Antibody mutations against the T6SS immunity protein Tdi1

A tyrosine at the end of a glycine-rich loop stretch stands out in this site, which also includes acidic side chains and a largely hydrophobic tail. The target is a bacterial T6SS immunity protein Tdi1 C-terminal domain-containing protein, and the binder is an antibody Fv. Every structure and binding effect described here is computed rather than measured.

Target sequence: MDIIKELNESWGWAGLQALEVVGENDFGNLIIKDVQGRYWRLMPEECSCAVVASDRQALDVLSADQDFLQDWHMAGLTKIAREHCGPLTEGRKYCLKIPGVLGGEYKAENLASAPLHELIRLSGDVARQMQDLPDGAQVKLNVVD

Starting Fv: VH: QVQLQESGPGLVKPSETLSLTCTVSGFSHNFLVIHWVRQAPGKGLEWLGVILNNIVLGYNTPFTSRLTISVDTSKNQFSLKLSSVTAADTAVYYCARFNGFALDHWGQGTLVTVSS VL: EIVLTQSPDFQSVTPKEKVTITCRASQSILRFLHWYQQKPDQSPKLLIKHRGELVSGIPSRFSGSGSGTDFTLTINSLEAEDAATYYCQQSFSSPRTFGQGTKLEIK

Modelled complex:
Amino acid sequence: MDIIKELNESWGWAGLQALEVVGENDFGNLIIKDVQGRYWRLMPEECSCAVVASDRQALDVLSADQDFLQDWHMAGLTKIAREHCGPLTEGRKYCLKIPGVLGGEYKAENLASAPLHELIRLSGDVARQMQDLPDGAQVKLNVVD
Amino acid sequence: QVQLQESGPGLVKPSETLSLTCTVSGFSHNFLVIHWVRQAPGKGLEWLGVILNNIVLGYNTPFTSRLTISVDTSKNQFSLKLSSVTAADTAVYYCARFNGFALDHWGQGTLVTVSS
Amino acid sequence: EIVLTQSPDFQSVTPKEKVTITCRASQSILRFLHWYQQKPDQSPKLLIKHRGELVSGIPSRFSGSGSGTDFTLTINSLEAEDAATYYCQQSFSSPRTFGQGTKLEIK
Repeated sequence: MDIIKELNESWGWAGLQALEVVGENDFGNLIIKDVQGRYWRLMPEECSCAVVASDRQALDVLSADQDFLQDWHMAGLTKIAREHCGPLTEGRKYCLKIPGVLGGEYKAENLASAPLHELIRLSGDVARQMQDLPDGAQVKLNVVD
Repeated sequence: QVQLQESGPGLVKPSETLSLTCTVSGFSHNFLVIHWVRQAPGKGLEWLGVILNNIVLGYNTPFTSRLTISVDTSKNQFSLKLSSVTAADTAVYYCARFNGFALDHWGQGTLVTVSS
Repeated sequence: EIVLTQSPDFQSVTPKEKVTITCRASQSILRFLHWYQQKPDQSPKLLIKHRGELVSGIPSRFSGSGSGTDFTLTINSLEAEDAATYYCQQSFSSPRTFGQGTKLEIK
């Protein structure tokens, strides 16, 4: 599966024009360089994708920040995920069964693994559905299984 | 703009069931995550539970045997029932919308007093 | 259960002073720490999400920082309207929990 193609299909509506993935963690967080030289962070577990550095120099500063590194590595949660779900196999990443943006909790019972391309697509779909609608729009609450 | 409004009886007798509603309007998508939080007079905030649409995602541990959170999806009206109440359950009760990160919209709160 | 311990419980402060409130979690909660302000007889109001992300419309004198278990809310030039009780809250795991609160009063 072409990850750049999937990123652009699933997150292009948010303004992402992905050129290159320059980093990844075990939860499928990605650092993505766009065609304008900005760097985005995808967080599938939170269904978010946003610019975190305006250029490579800003990214280098961010990458040396200990608070960012602790947040990026997610070491404690990854340890719990490995214990609960087992080690990752090729192409798979840990994830939340119910994403944090929908109220899912960061605990063992809500952890799973899935193919990275599915996490990109599902997180983009949830994020797109959660965009604001025009004032006065009526929506029906879905029954969730 | 999301608006939440709690309503309930104000006064409940000990051993009875406290019953509240939270009416939610102004949301712009089909996922709605509602938390219930209470605050005893002069005390801090205590989390009670959370519901995503019609699925309860969790209750606070001391309340698991007494607390029921539900929704009428046709009315976008959430309900909280707390059984076997005592004076310790006297509090202002809030419903609040989770925006994916934190509780960004809160109702005005409704005081429930448990007294004979 | 993740316990959040705030410090101090109460502080009497002078306008234009820098005020610092701390929140310590009983285990790592990554960035999932949020700050709320509650004025008397009002509902809580979200100030800061994810330890340091200022919510739209909140004055820039408010800031947050921290990592893992130790978090700080800072008010960099206190104004009289900032007299309130401040709560930290974690969204990392169930049960969601709040700190016990920090009450700020103007001298």

Numbering runs sequentially along each chain, without an antibody scheme. Binder residues carry HC (heavy chain) or LC (light chain); unprefixed residues are the target's.

Initially, LC F32 and LC F92 rest against that tyrosine, Y106, while HC F31, HC V33 and HC L52 gather around L102. The first HC loop also covers M130, L133, V139 and L141. Each mutant is built on the best design so far, the incumbent.

Mutant 1. HC F27N with HC G100I makes predicted binding weaker. HC F27 lies against V139 and L141, a nonpolar surface that probably suits asparagine poorly, while isoleucine adds bulk where glycine only grazes the target. The mutant cannot be placed reliably, so either mutation could be responsible. The starting design stays.

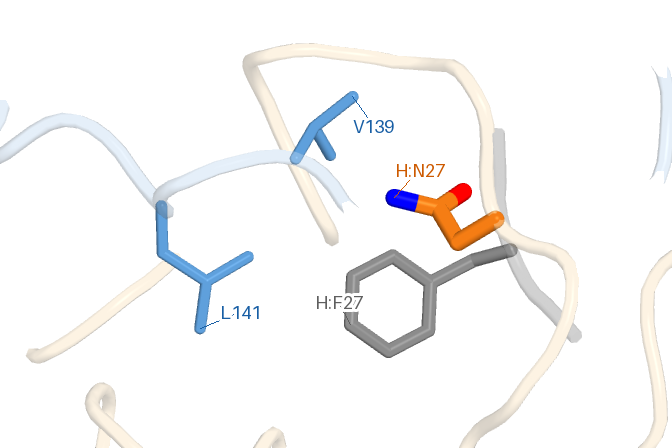
HC F27N beside V139 and L141, with the old side chain gray, the new one orange and target residues blue. Here and below, any dashes link polar atoms that lie close in one sampled model; the discussion ignores those that don't recur across predictions.

Mutant 2. The HC V33Y, LC F92E mutant versus the incumbent: the mutant is predicted to bind far more weakly. No trustworthy pose emerges. Tyrosine may be too large for valine's place against L102, and glutamate removes a ring from Y106 while bringing negative charge near E105. Both are dropped.

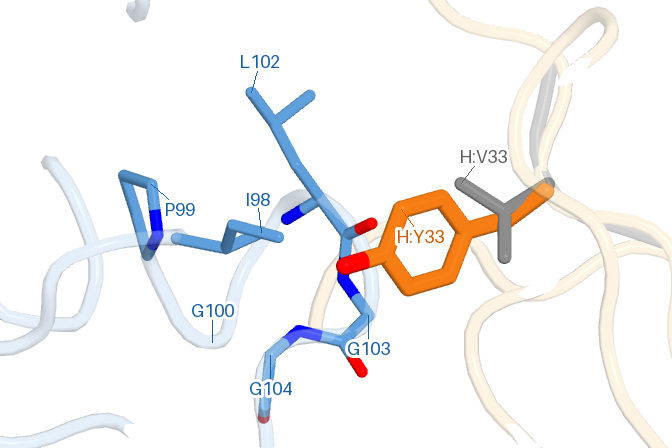
HC V33Y, overlaid on the earlier design's pose, near I98, L102 and G103.

Mutant 3. If HC L52I, HC G100S and LC R51K are introduced, binding is expected to weaken. Of the original residues, only HC L52 makes substantial contact, with L102. Branching closer to the backbone might spoil that fit, but the mutant's placement is too uncertain to tell. None is kept.

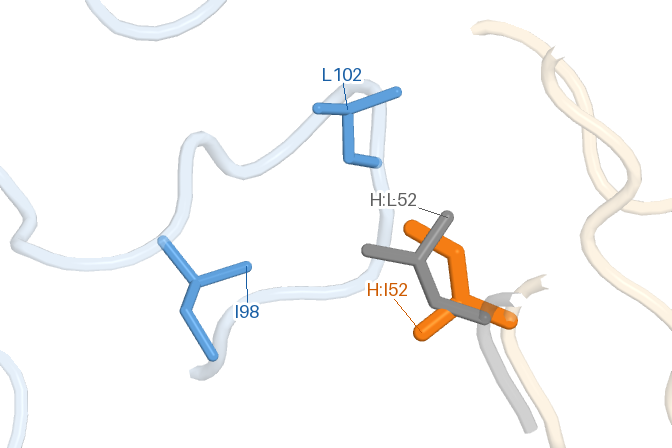
HC L52I with target I98 and L102.

Mutant 4. Per the model, HC N30S with HC F31L probably impairs recognition of the target. HC N30 only skims the surface, whereas HC F31 presses on L102, Q129 and M130. Leucine may cover less of this patch, though without a dependable pose the cost cannot be assigned to either mutation. The incumbent stands.

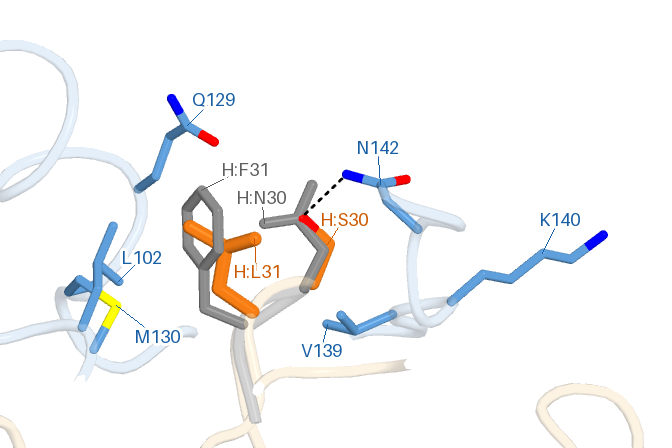
HC N30S and HC F31L near L102, Q129, M130 and N142.

Mutant 5. In predicted binding, HC N30H with HC L32M presumably leaves the binder on par with the incumbent. Histidine settles against Q129 and L133, making more contact than asparagine does, but methionine gives up most of leucine's contact with L141. The effects may cancel, and neither mutation is retained.

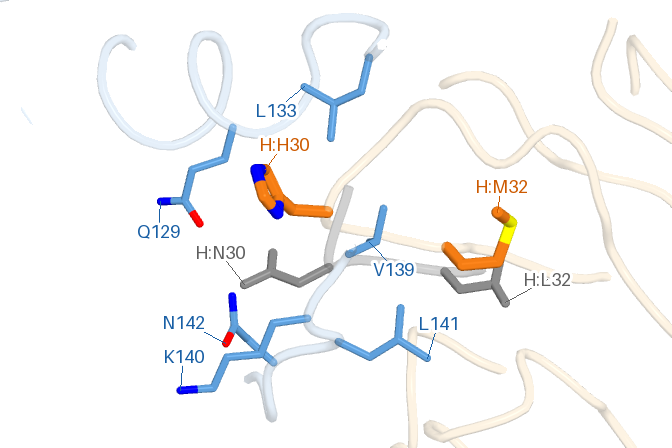
HC N30H and HC L32M among Q129, L133 and L141.

Mutant 6. HC N30K with LC S93V makes computed binding much stronger. Both positions go from glancing contact to packing: lysine against N142, valine against Y106. Lysine's reach and valine's nonpolar branches plausibly fill space that the small polar residues leave open. The pair shares the credit and enters the incumbent.

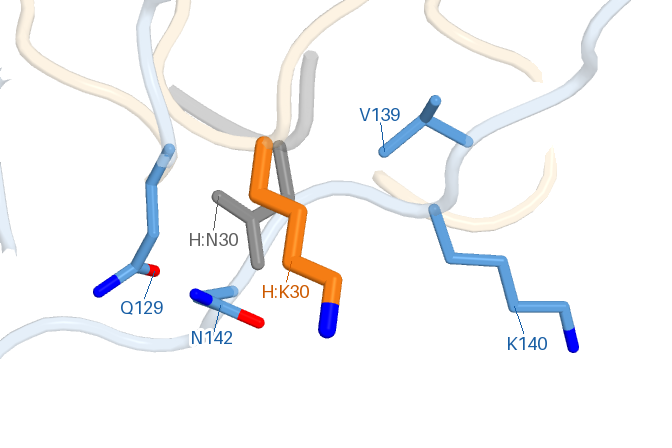
HC N30K with Q129, V139, K140 and N142.

Mutant 7. So, HC L52D, LC R31K and LC F32Y versus the incumbent: the mutant binds far more weakly in the prediction. Its pose is unresolved. Aspartate would put charge against hydrophobic L102, lysine may alter arginine's salt bridge with D71, and tyrosine adds a hydroxyl near E46 and Y106. All are discarded.

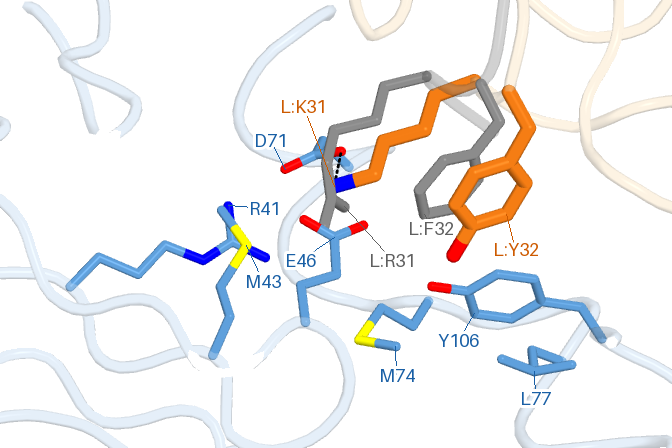
LC R31K and LC F32Y near M43, E46, D71 and Y106.

Mutant 8. If HC H29G, HC N54D and HC F98Q are introduced, modelled binding weakens sharply. Glycine loses histidine's packing on M130, and aspartate loses asparagine's hydrogen bond to the V144 backbone. Glutamine trades ring contact with V101 for a hydrogen bond to the backbone of target G100. New packing by HC F101 apparently cannot compensate, and the incumbent holds.

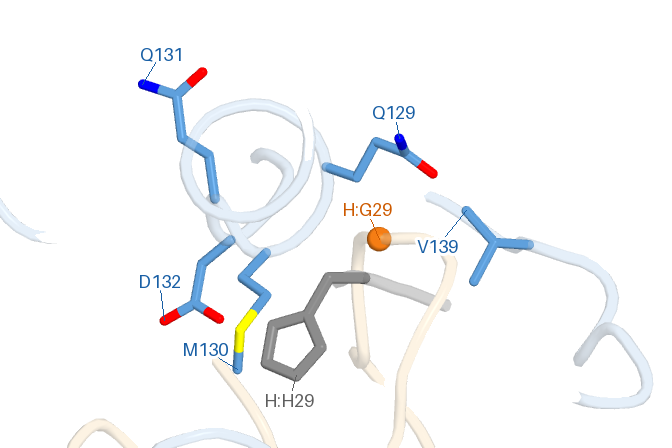
HC H29G beside Q129, M130, Q131 and V139.

Mutant 9. Per the model, combining HC L52M, HC F98L and LC S94Y probably impairs recognition. Methionine keeps L102 but loses V144, and leucine scarcely reaches V101, where phenylalanine packs. Tyrosine adds a hydrogen bond to the G103 backbone and leans on E105, but loses serine's side-chain bond to that glutamate. Thinner hydrophobic contact may outweigh the gains; nothing carries forward.

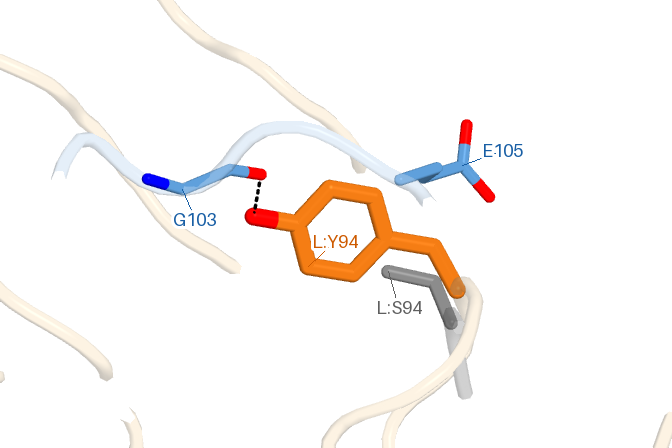
LC S94Y with G103 and E105.

Mutant 10. For predicted binding, HC S28Y, HC K30Q and LC R96H presumably make the binder far inferior to the incumbent. The original residues hydrogen-bond to the L133 backbone, pack against N142 and hydrogen-bond to the G103 backbone, respectively. Tyrosine may crowd its site and histidine may fall short, but no reliable pose supports either guess. The set is dropped.

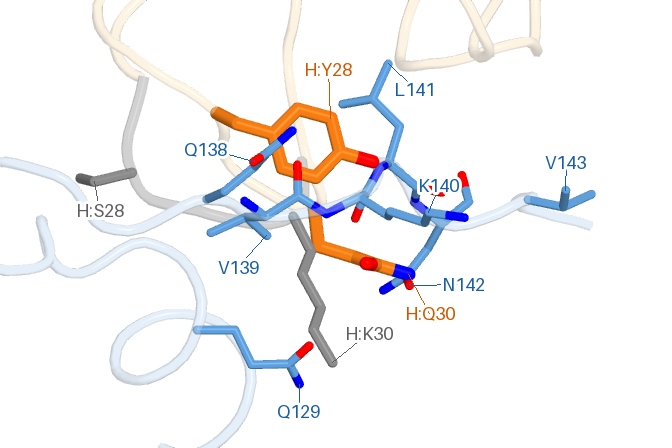
HC S28Y and HC K30Q, overlaid on the earlier design's pose, near Q129, V139 and N142.

Mutant 11. HC S28T with LC F32L makes predicted binding stronger. Threonine keeps serine's packing on D132 and L133 and adds a hydrogen bond to D132. Leucine stays on Y106 but leaves E46, while nearby LC L30 gains M74 and Y106. LC R31 loses its D71 salt bridge but also escapes the like charge of R41. Either loop may be better seated, and both mutations join the incumbent.

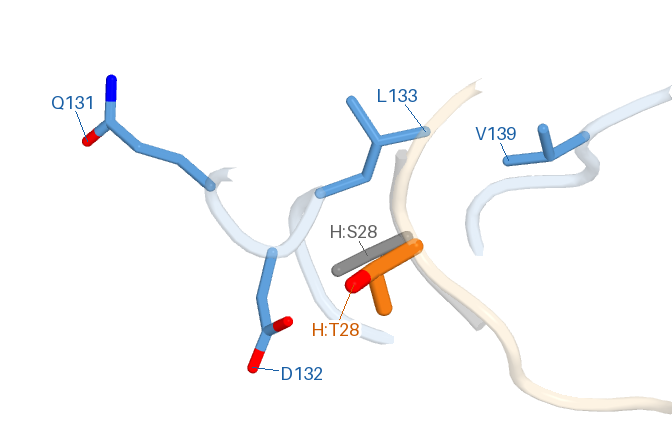
HC S28T beside Q131, D132, L133 and V139.

Mutant 12. The HC L32I, LC S91N mutant versus the incumbent: they are predicted to bind about equally. Isoleucine loses leucine's contact with L141, which suggests that this contact is dispensable. Neither serine nor asparagine at LC 91 engages the target consistently. The incumbent is unchanged.

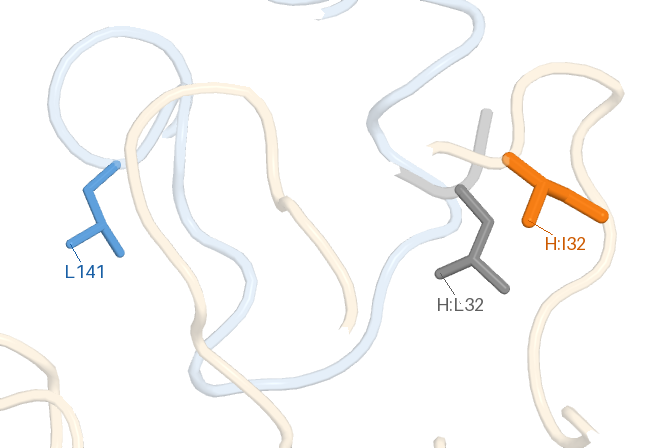
HC L32I with target L141.

Mutant 13. If HC H29L and LC V93S are introduced, binding is expected to weaken. The local contacts explain little: leucine still meets M130, and LC 93 only brushes the target before and after. The cost may be indirect, since HC F27 leaves L141 and HC T28 loses its backbone hydrogen bond with L133. Neither mutation is kept.

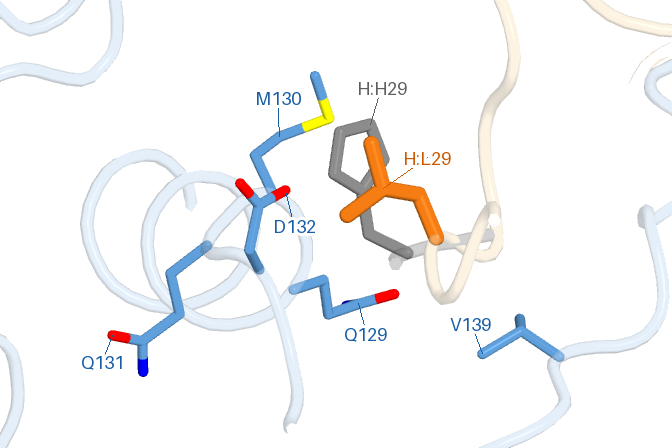
HC H29L near Q129, M130 and D132.

Mutant 14. Per the model, HC K30L, HC F31D and LC F92H together probably impair recognition severely. The pose shifts. Lysine's hydrogen bond to Q129 disappears, as does HC F31's packing on L102, Q129 and M130, and HC F27 leaves the tail. Histidine preserves the Y106 contacts, so the trouble likely lies in the HC loop, where aspartate is a poor partner for a hydrophobic patch. The incumbent stays.

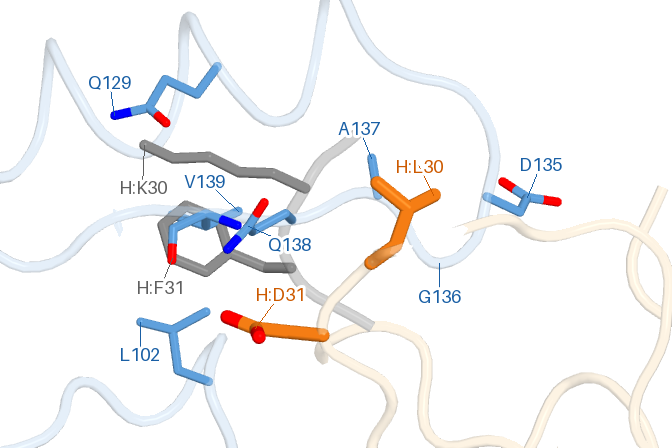
HC K30L and HC F31D with L102, Q129, Q138 and V139.

Mutant 15. In computed binding, HC N54D, HC N99R and HC F101T presumably make the binder superior to the incumbent. Where HC N99 has no stable contact, the longer arginine forms a salt bridge with D132 and a hydrogen bond to the M130 backbone. Aspartate loses the V144 backbone bond, and threonine merely grazes the target. Arginine is the likeliest contributor, though it is never tested alone. All three carry forward.

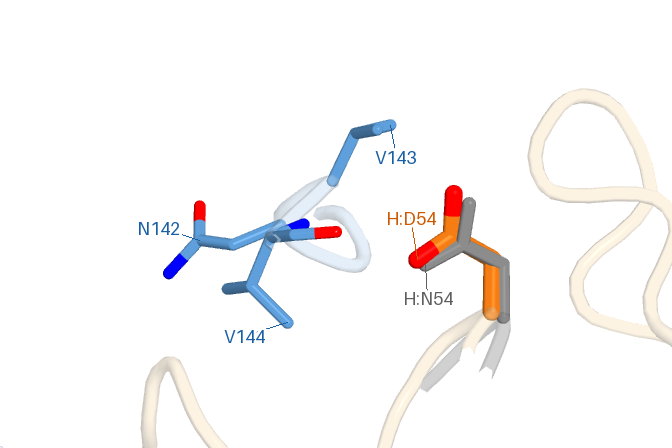
HC N54D beside N142, V143 and V144.

Mutant 16. HC F27M with HC I55R makes predicted binding little different. Methionine covers V139 and L141 as phenylalanine does, suggesting that a nonpolar chain can stand in for the ring. Arginine makes fuller contact with V144 than isoleucine, but HC T28 loses its packing on L133. Neither mutation is adopted.

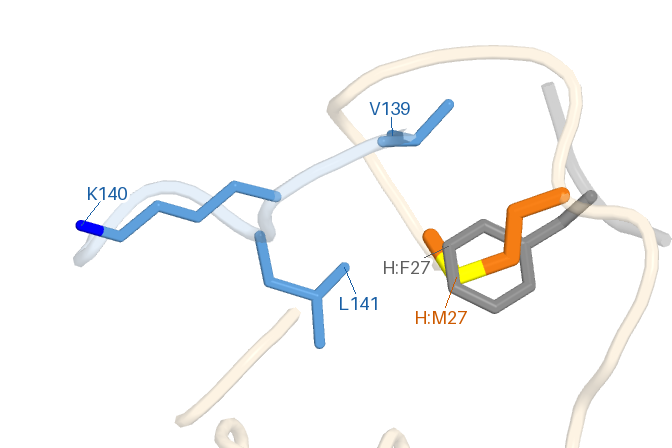
HC F27M with V139, K140 and L141.

Mutant 17. So, HC F31L with LC S91T versus the incumbent: modelled binding is about the same. Leucine retains L102 and M130 while giving up Q129 and V144, and LC 91 remains at the fringe of Y106. In this background, leucine apparently preserves the important hydrophobic contact. The incumbent remains.

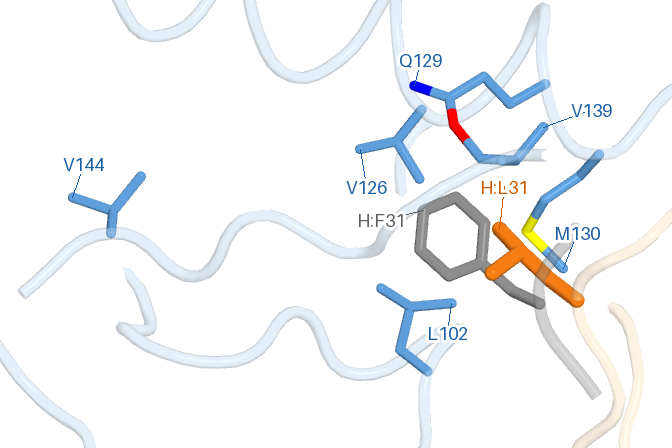
HC F31L among L102, Q129, M130 and V144.

The best design overall is mutant 15, predicted to bind far better than the start, with a confidently modelled interface. It carries HC S28T, HC N30K, HC N54D, HC N99R, HC F101T, LC F32L and LC S93V.

Final Fv: VH: QVQLQESGPGLVKPSETLSLTCTVSGFTHKFLVIHWVRQAPGKGLEWLGVILNDIVLGYNTPFTSRLTISVDTSKNQFSLKLSSVTAADTAVYYCARFRGTALDHWGQGTLVTVSS VL: EIVLTQSPDFQSVTPKEKVTITCRASQSILRLLHWYQQKPDQSPKLLIKHRGELVSGIPSRFSGSGSGTDFTLTINSLEAEDAATYYCQQSFVSPRTFGQGTKLEIK

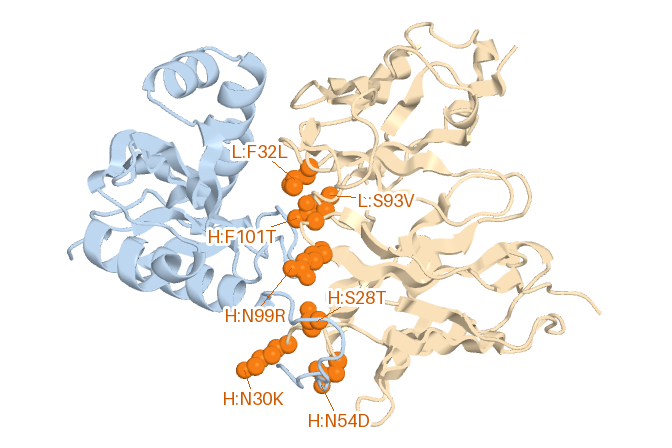
The final complex, with the target pale blue, the binder pale orange and side chains that differ from the start as orange spheres.

The predictions favor hydrophobic cover over three areas, although every positional preference is inferred from combined mutations. HC 27 suits phenylalanine or methionine against V139 and L141. HC 31 suits phenylalanine, or leucine in the final background, against L102 and M130, supported by HC H29, HC V33 and HC L52. Around Y106, the favored set is LC L30, LC L32, LC F92 and LC V93.

At the polar edges, the predictions favor a small hydroxyl-bearing threonine at HC 28 and a long, positive arginine at HC 99, both facing D132, with lysine at HC 30 reaching Q129. They also favor keeping HC F98 against the glycine-rich loop, along with the hydrogen bonds from LC S94 to E105 and LC R96 to G103.

They disfavor combinations that put acidic residues at the packing positions HC 31, HC 52 or LC 92, bulky rings at HC 28 or HC 33, or asparagine at HC 27, as well as those that replace HC H29, HC L52 or HC F98.